User: The target is a carrier domain-containing protein whose binding site mixes exposed hydrophobic side chains with polar and charged ones. How can a minibinder cover the greasy patches while satisfying their polar neighbors?

Target sequence: MRRTVWFASRERVSVEHGERVVQRRAELTGELLAYFGSMAARELGADEDIFALGLVNSLRSLEIVVHVEQSYGITVEVEDLELDNFRTAARAAAFVERKLSGSDL

Starting binder: MREEALRRLERHVRVALRLLERVSPDERRRVELAVKYLLVWSLAHPHEPPVTEEEARRFVEKMLRNPEAYARVAEKAARRAERERRRR

Modelled complex:
Amino acid sequence: MRRTVWFASRERVSVEHGERVVQRRAELTGELLAYFGSMAARELGADEDIFALGLVNSLRSLEIVVHVEQSYGITVEVEDLELDNFRTAARAAAFVERKLSGSDL
Amino acid sequence: MREEALRRLERHVRVALRLLERVSPDERRRVELAVKYLLVWSLAHPHEPPVTEEEARRFVEKMLRNPEAYARVAEKAARRAERERRRR
Repeated sequence: MRRTVWFASRERVSVEHGERVVQRRAELTGELLAYFGSMAARELGADEDIFALGLVNSLRSLEIVVHVEQSYGITVEVEDLELDNFRTAARAAAFVERKLSGSDL
Repeated sequence: MREEALRRLERHVRVALRLLERVSPDERRRVELAVKYLLVWSLAHPHEPPVTEEEARRFVEKMLRNPEAYARVAEKAARRAERERRRR
């Protein structure tokens, strides 16, 4: 059964569906928000800065990057390791979306 | 070497030993790798607050799922940090 679903999780091959950016962004934001909330053991807004809130140390920063690589099949390069890419769920989702599209920018 | 940093490291060693007591013999080598990483992290970040046993256990479990990914990302983070020190 081939079925396009609104969630990207089962359709990790969504690389073939890279043109569905708007729906993917919303799904990625929700997934990463749940991840950040689980890691911090509290409810977070998509634009809440986990570094400014003191919820993340350097060990947890490493976990976040590995989680993003493994969950979405992307590679985080040295140039990508900027706090701005990961400080909120919304920013992390935008970063993942850029990497999934296969562009350097 | 600062005495606060040594006491912090000793705390993390104690946590690591407790983690190793709970693993089966079959899992021991993999858990030892993750524990080594935690201890190296502790030495590299002496000014950060110590982690709790719960946080250390979570980290070990996650690293065991993806040990090579953790190693690669840690290396990239170290290279990034060096670049930032040079770019003052």

Model: The starting design rests Trp41, Phe59, Tyr70 and Val73 on a patch formed by target Leu59, Leu62, Val65 and Val66, with hydrogen bonds and salt bridges around it. The structures are modeled, so every binding effect is a prediction rather than a measurement. Each variant is made from and compared with the incumbent, the best design so far.

User: What does K62E do?

Model: It is predicted to be deleterious. Binder Lys62 lies against target Glu63, whereas glutamate hardly reaches it. Repulsion between the two acids is a plausible cause.

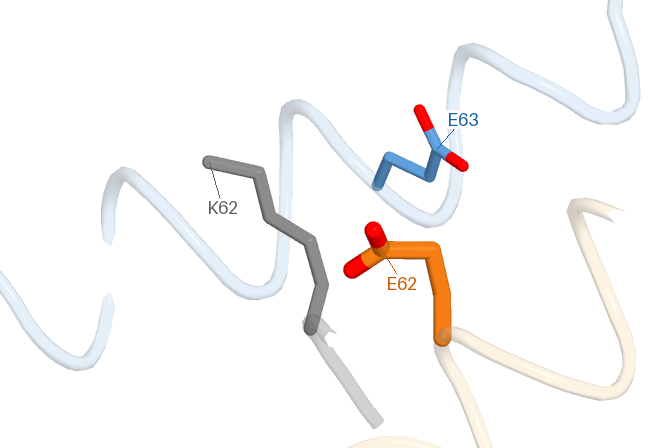
K62E is shown near target Glu63, with the old side chain gray, the new one orange and target residues blue. Only one of the repeated predictions is pictured each time, with dashes for its possible hydrogen bonds; the discussion ignores those that don't recur across predictions.

User: What about E48L, E55Q and R80P together?

Model: This variant is inferior by the score. The binder shifts, Leu48 cannot keep glutamate's hydrogen bonds to target Ser58, and Gln55 trades a salt bridge with target Arg60 for a hydrogen bond to target Asn57. Pro80 lets go of target Leu81 and may distort its own helix. The individual costs cannot be separated.

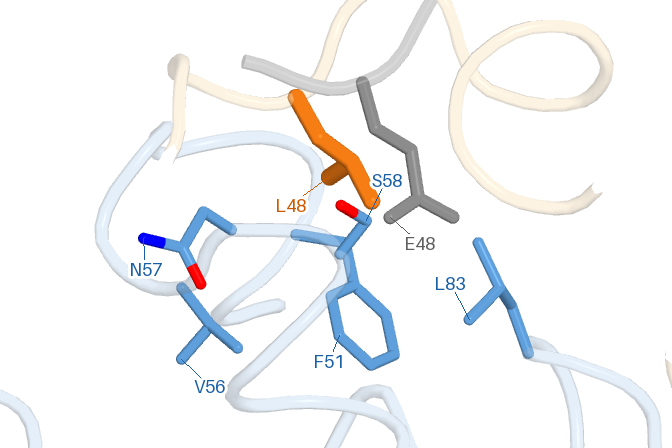
E48L is shown near target Asn57 and Ser58, with the old binder overlaid on the new pose.

User: And R80F?

Model: The prediction is neutral, so Arg80 stays. In the binder's fourth helix, phenylalanine gives up a hydrogen bond to the backbone of target Leu81 but lies against target Val78, Leu81 and Glu82. Packing may offset the lost bond.

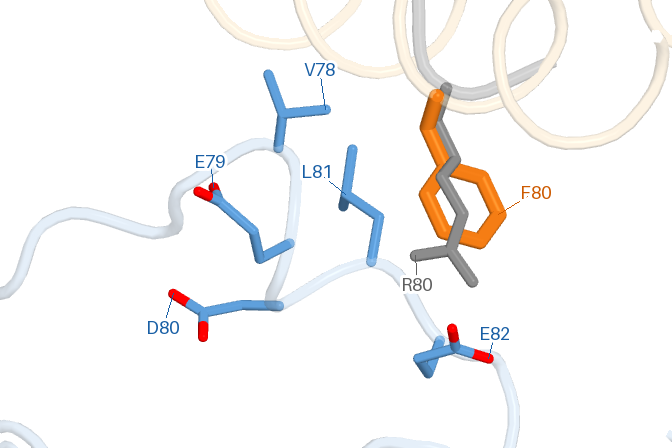
R80F is shown with target Val78, Leu81 and Glu82.

User: How do L38N, E48P and E55M fare?

Model: They are predicted to be strongly deleterious. No reliable bound arrangement emerges, so new contacts cannot explain the result. Removing the acids that bond to target Ser58 and Arg60 may contribute.

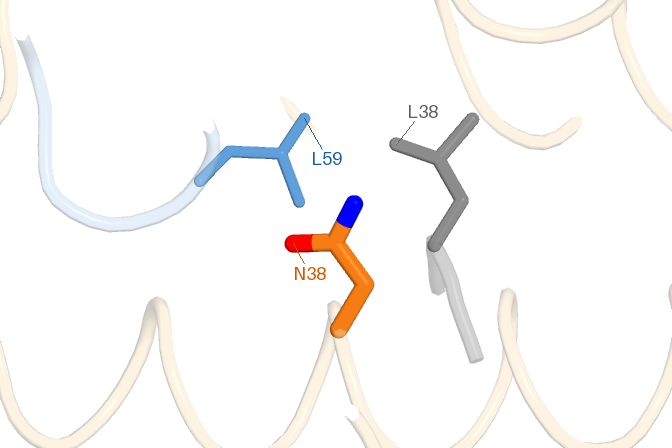
L38N is shown near target Leu59, with the variant overlaid on the earlier pose.

User: What happens with K62A?

Model: It is inferior by the score. Alanine only grazes target Glu63, and binder Tyr37 loses contact with target Leu62. Since an uncharged replacement also loses, lysine's reach and positive charge probably help in their own right.

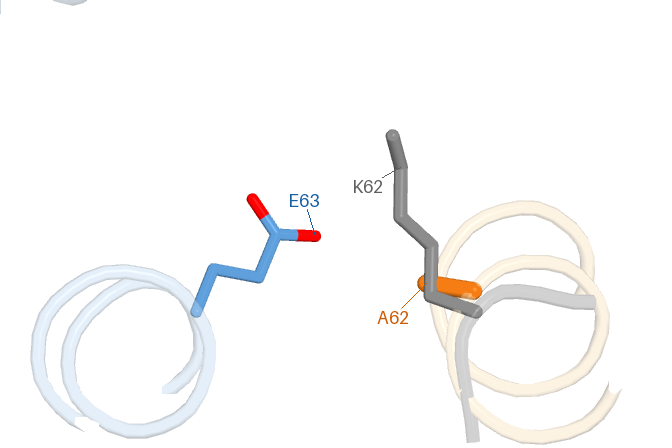
K62A is shown near target Glu63, with the old binder overlaid on the new pose.

User: And E55Q alone?

Model: That substitution is predicted to be deleterious. Glu55, in the binder's third helix, pairs with target Arg60, while the similarly sized glutamine holds no lasting contact. This suggests that the negative charge matters.

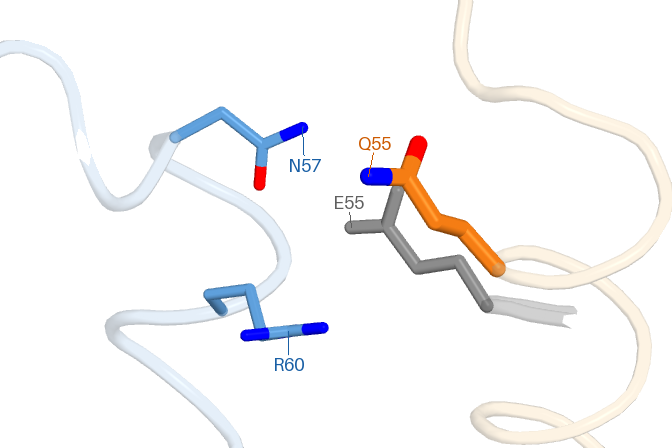
E55Q is shown with target Asn57 and Arg60.

User: What about W41F, E48M and E55D?

Model: The combination is predicted to be beneficial and becomes the incumbent. In the binder's loop, Met48 exchanges hydrogen bonds to target Ser58 for packing against target Phe51, Asn57, Ser58 and Leu83. Asp55 keeps the bridge to target Arg60 and adds a hydrogen bond to target Asn57, while Phe41 touches target Ser58 without tryptophan's hydrogen bond. A flexible nonpolar chain plausibly suits position 48, but no substitution earns separate credit.

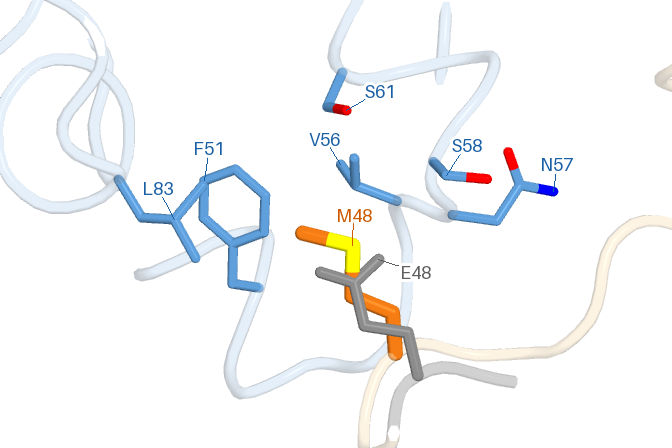
E48M is shown among target Phe51, Asn57, Ser58 and Leu83, with the old binder overlaid on the new pose.

User: What does V73W do?

Model: It is far inferior by the score. Binder Val73 sits against target Val65 and Val66, and with tryptophan the binder has no dependable placement. The large ring probably does not fit.

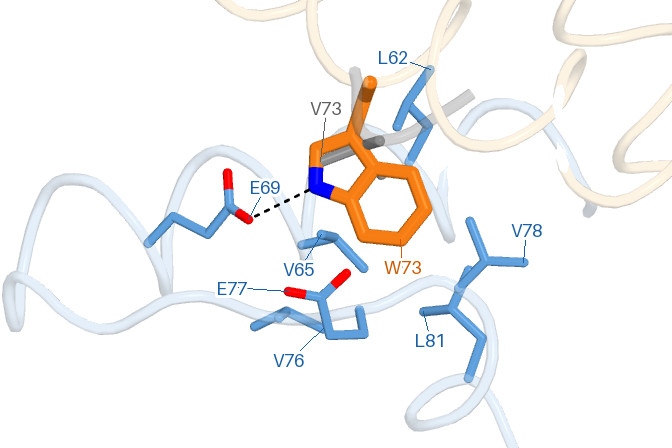
V73W is shown with target Leu62, Val65 and Val76.

User: And F41N, A69M and A77V?

Model: Together they are predicted to be neutral and are not kept. Asn41 still touches target Ser58, Met69 extends beyond target Gln70 to Val66 and Glu69, and Val77 meets target Leu62. Binder Lys62 leaves target Glu63, so gains and losses may cancel.

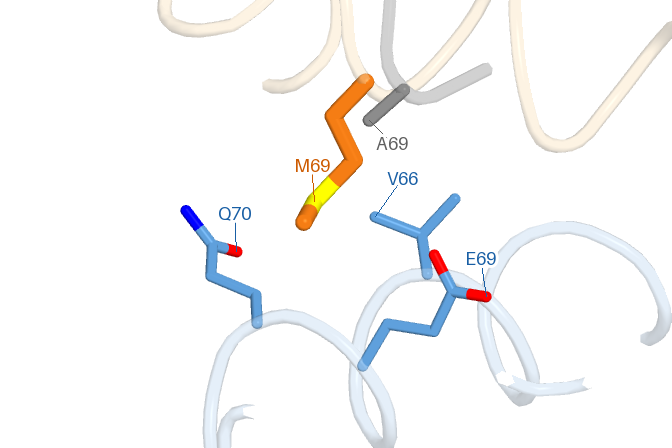
A69M is shown with target Val66, Glu69 and Gln70.

User: How does R58Q compare?

Model: It is level with the incumbent by the score, so Arg58 remains. That binder arginine bridges to target Glu63 but sits near the positive target Arg60. Glutamine hydrogen-bonds to that Arg60 instead, apparently shedding an attraction and a repulsion together.

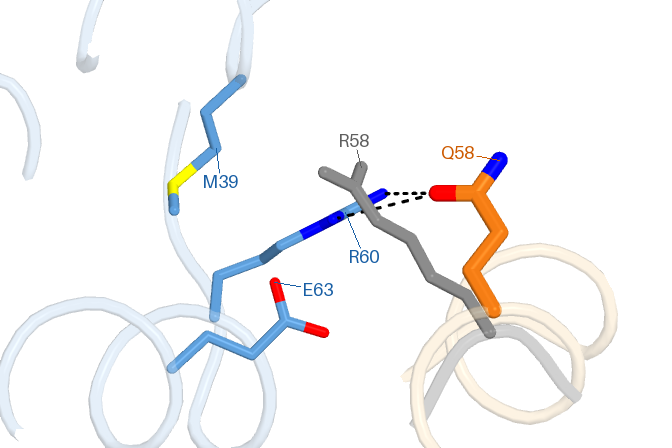
R58Q is shown with target Arg60 and Glu63.

User: What about Y70N, K76R and A77V?

Model: The predicted effect is strongly deleterious, though the contacts hardly show why. Asn70 still meets target Val66, Arg76 preserves lysine's bonds to target Glu69 and the Val76 backbone, and Val77 touches target Leu81. Losing the aromatic ring is one possible cause.

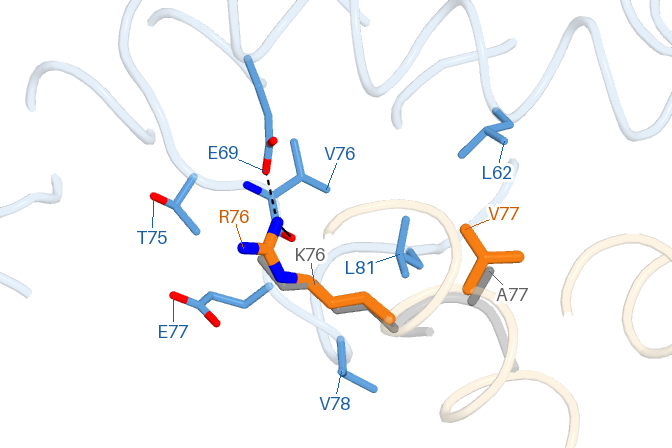
K76R and A77V are shown with target Glu69, Val76, Val78 and Leu81.

User: And A69S, V73L and R80D?

Model: This variant is far inferior by the score, and its bound position is uncertain. Leucine might crowd target Val65 and Val66, and aspartate puts an acid where binder Arg80 pairs with target Glu82. Neither explanation is isolated.

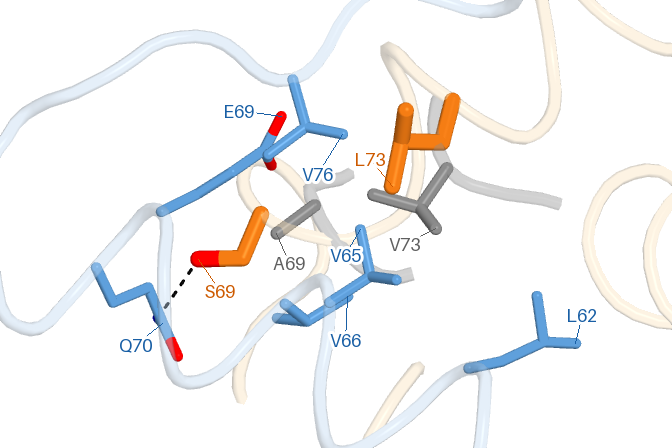
V73L and A69S are shown with target Val65, Val66 and Gln70.

User: What do D55E, Y70F and R79W give?

Model: They are predicted to be deleterious. Glu55 retains the bonds to target Asn57 and Arg60, Phe70 lies against target Glu63 and Val66, and Trp79 settles on target Val78. Binder Pro49 loses target Val56, but the contacts offer no clear explanation.

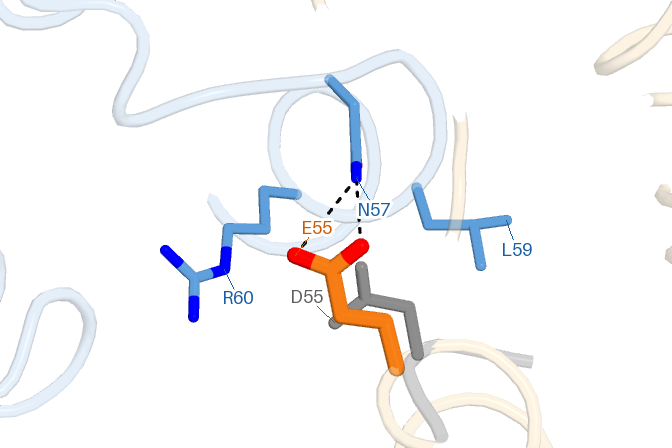
D55E is shown with target Asn57, Leu59 and Arg60.

User: And A69L?

Model: It is predicted to be neutral, leaving Ala69 in place. Leucine keeps alanine's contact with target Gln70 and adds target Val66, but extra bulk here seems to buy little.

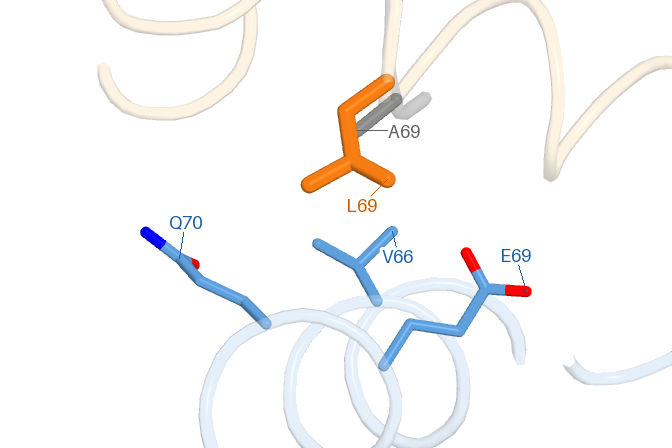
A69L is shown with target Val66, Glu69 and Gln70.

User: What does L38A do?

Model: It is superior by the score and is carried forward. Leu38, in the binder's second helix, presses on target Ser58 and Leu59, whereas alanine only brushes target Leu59 and Leu62. Binder Asp55 gains packing on target Arg60 and binder Arg58 no longer lies near that like charge, although binder Lys62 loses its bridge to target Glu63. A smaller side chain may let its neighbors settle better.

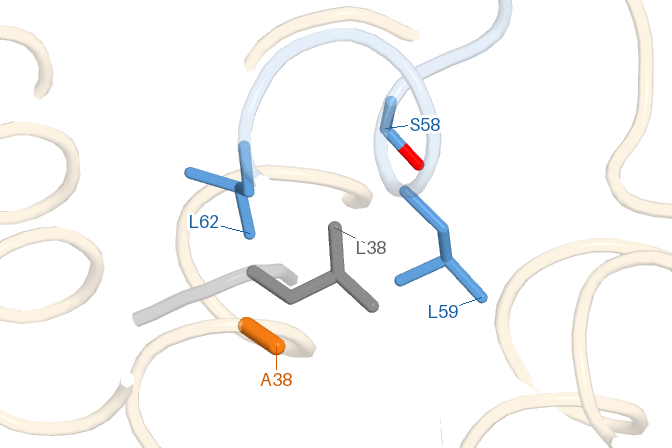
L38A is shown with target Ser58, Leu59 and Leu62.

User: How about R58E?

Model: The charge reversal is predicted to be deleterious. Binder position 58 switches its salt bridge from target Glu63 to target Arg60. Binder Lys62 regains its bridge to target Glu63 but also approaches target Arg60, so the charge network may be less favorable overall.

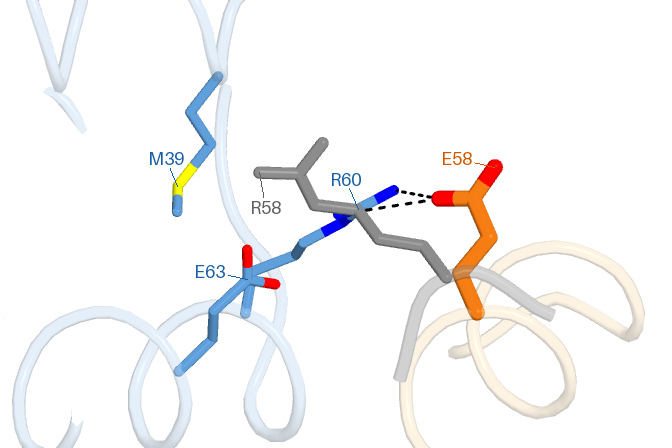
R58E is shown with target Arg60 and Glu63.

User: And R58Q, Y70F and R80F?

Model: By the score, this variant is far inferior. Gln58 trades the bridge to target Glu63 for a hydrogen bond to target Arg60, and Phe70 keeps tyrosine's packing. Phe80 forfeits a bridge to target Glu82 and hydrogen bonds to the backbone of target Val78, Glu79 and Leu81. R58Q and R80F are each neutral on earlier designs, so the cost may reflect this background, the combination or the missing tyrosine hydroxyl.

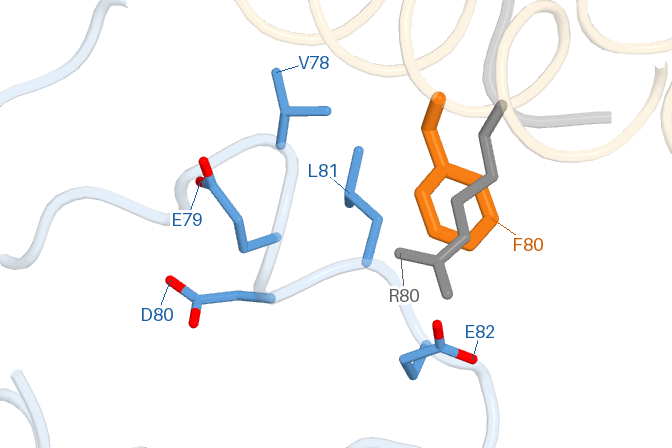
R80F is shown with target Val78, Glu79, Leu81 and Glu82.

User: What about F41W, M48E and K62A?

Model: They are predicted to be strongly deleterious. Trp41 touches target Ser58 but lacks phenylalanine's contacts with target Ser61 and Leu62. Glu48 replaces methionine's packing with a hydrogen bond to the target Ser58 backbone, and Ala62 loses target Glu63. Several of these losses could contribute.

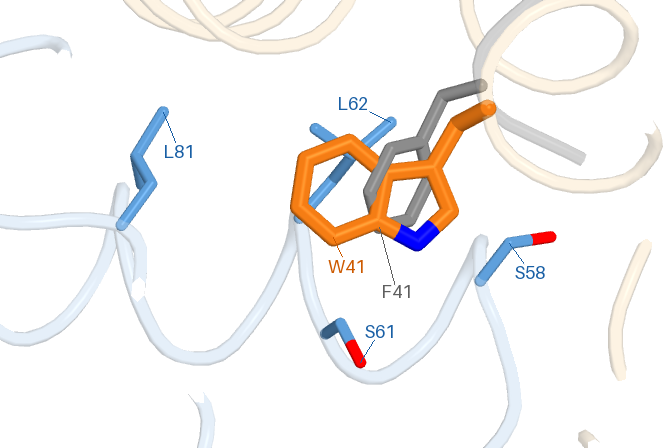
F41W is shown with target Ser58, Ser61 and Leu62.

User: And F41W alone?

Model: It is predicted to be beneficial and becomes the incumbent. Tryptophan keeps the packing on target Ser58 and Leu62 and hydrogen-bonds to target Ser61, using a ring NH that phenylalanine lacks. Binder His45 also meets target Leu83. The preceding loss therefore probably involves M48E, K62A or both.

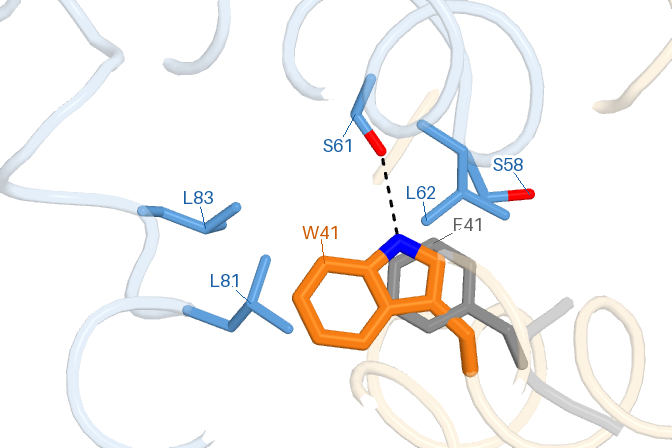
F41W is shown with target Ser58, Ser61, Leu62 and Leu83.

User: Which design is best overall?

Model: This incumbent, which is far superior to the start by the score and has a confidently predicted interface. It carries L38A, E48M and E55D, with the original Trp41 restored.

Final binder: MREEALRRLERHVRVALRLLERVSPDERRRVELAVKYALVWSLAHPHMPPVTEEDARRFVEKMLRNPEAYARVAEKAARRAERERRRR

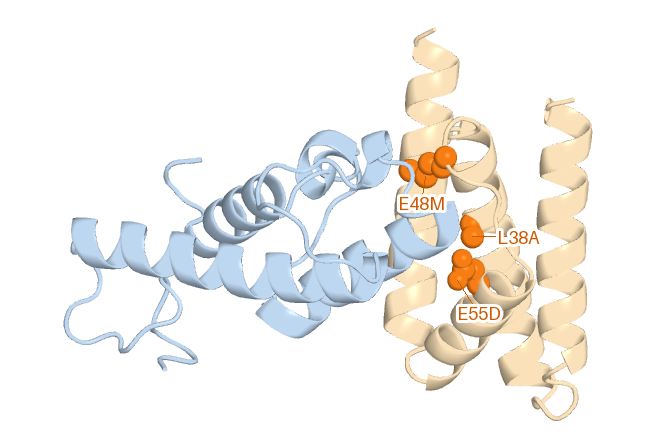
The final complex shows the target in pale blue and the binder in pale orange, with side chains that differ from the start as orange spheres.

User: What does this target want from a binder?

Model: Around target Ser58 to Leu62, the predictions favor a small residue at binder position 38 and tryptophan at 41. They favor an acid at 55 facing target Arg60, and lysine at 62 beside target Glu63. Methionine at 48, near target Phe51 and Leu83, and the choice of aspartate at 55 are supported only in combinations.

Along the binder's fourth helix, they favor compact Val73 against target Val65 and Val66. Tyr70 covers the same patch, while Lys76 and Arg80 bond to the target's backbone and acids, although the individual value of these three is less certain.

The predictions argue against a bulky residue at 73, an acid at 58 or 62, and removing the charge at 55 or 62. Enlarging position 69 adds contact without improving predicted binding.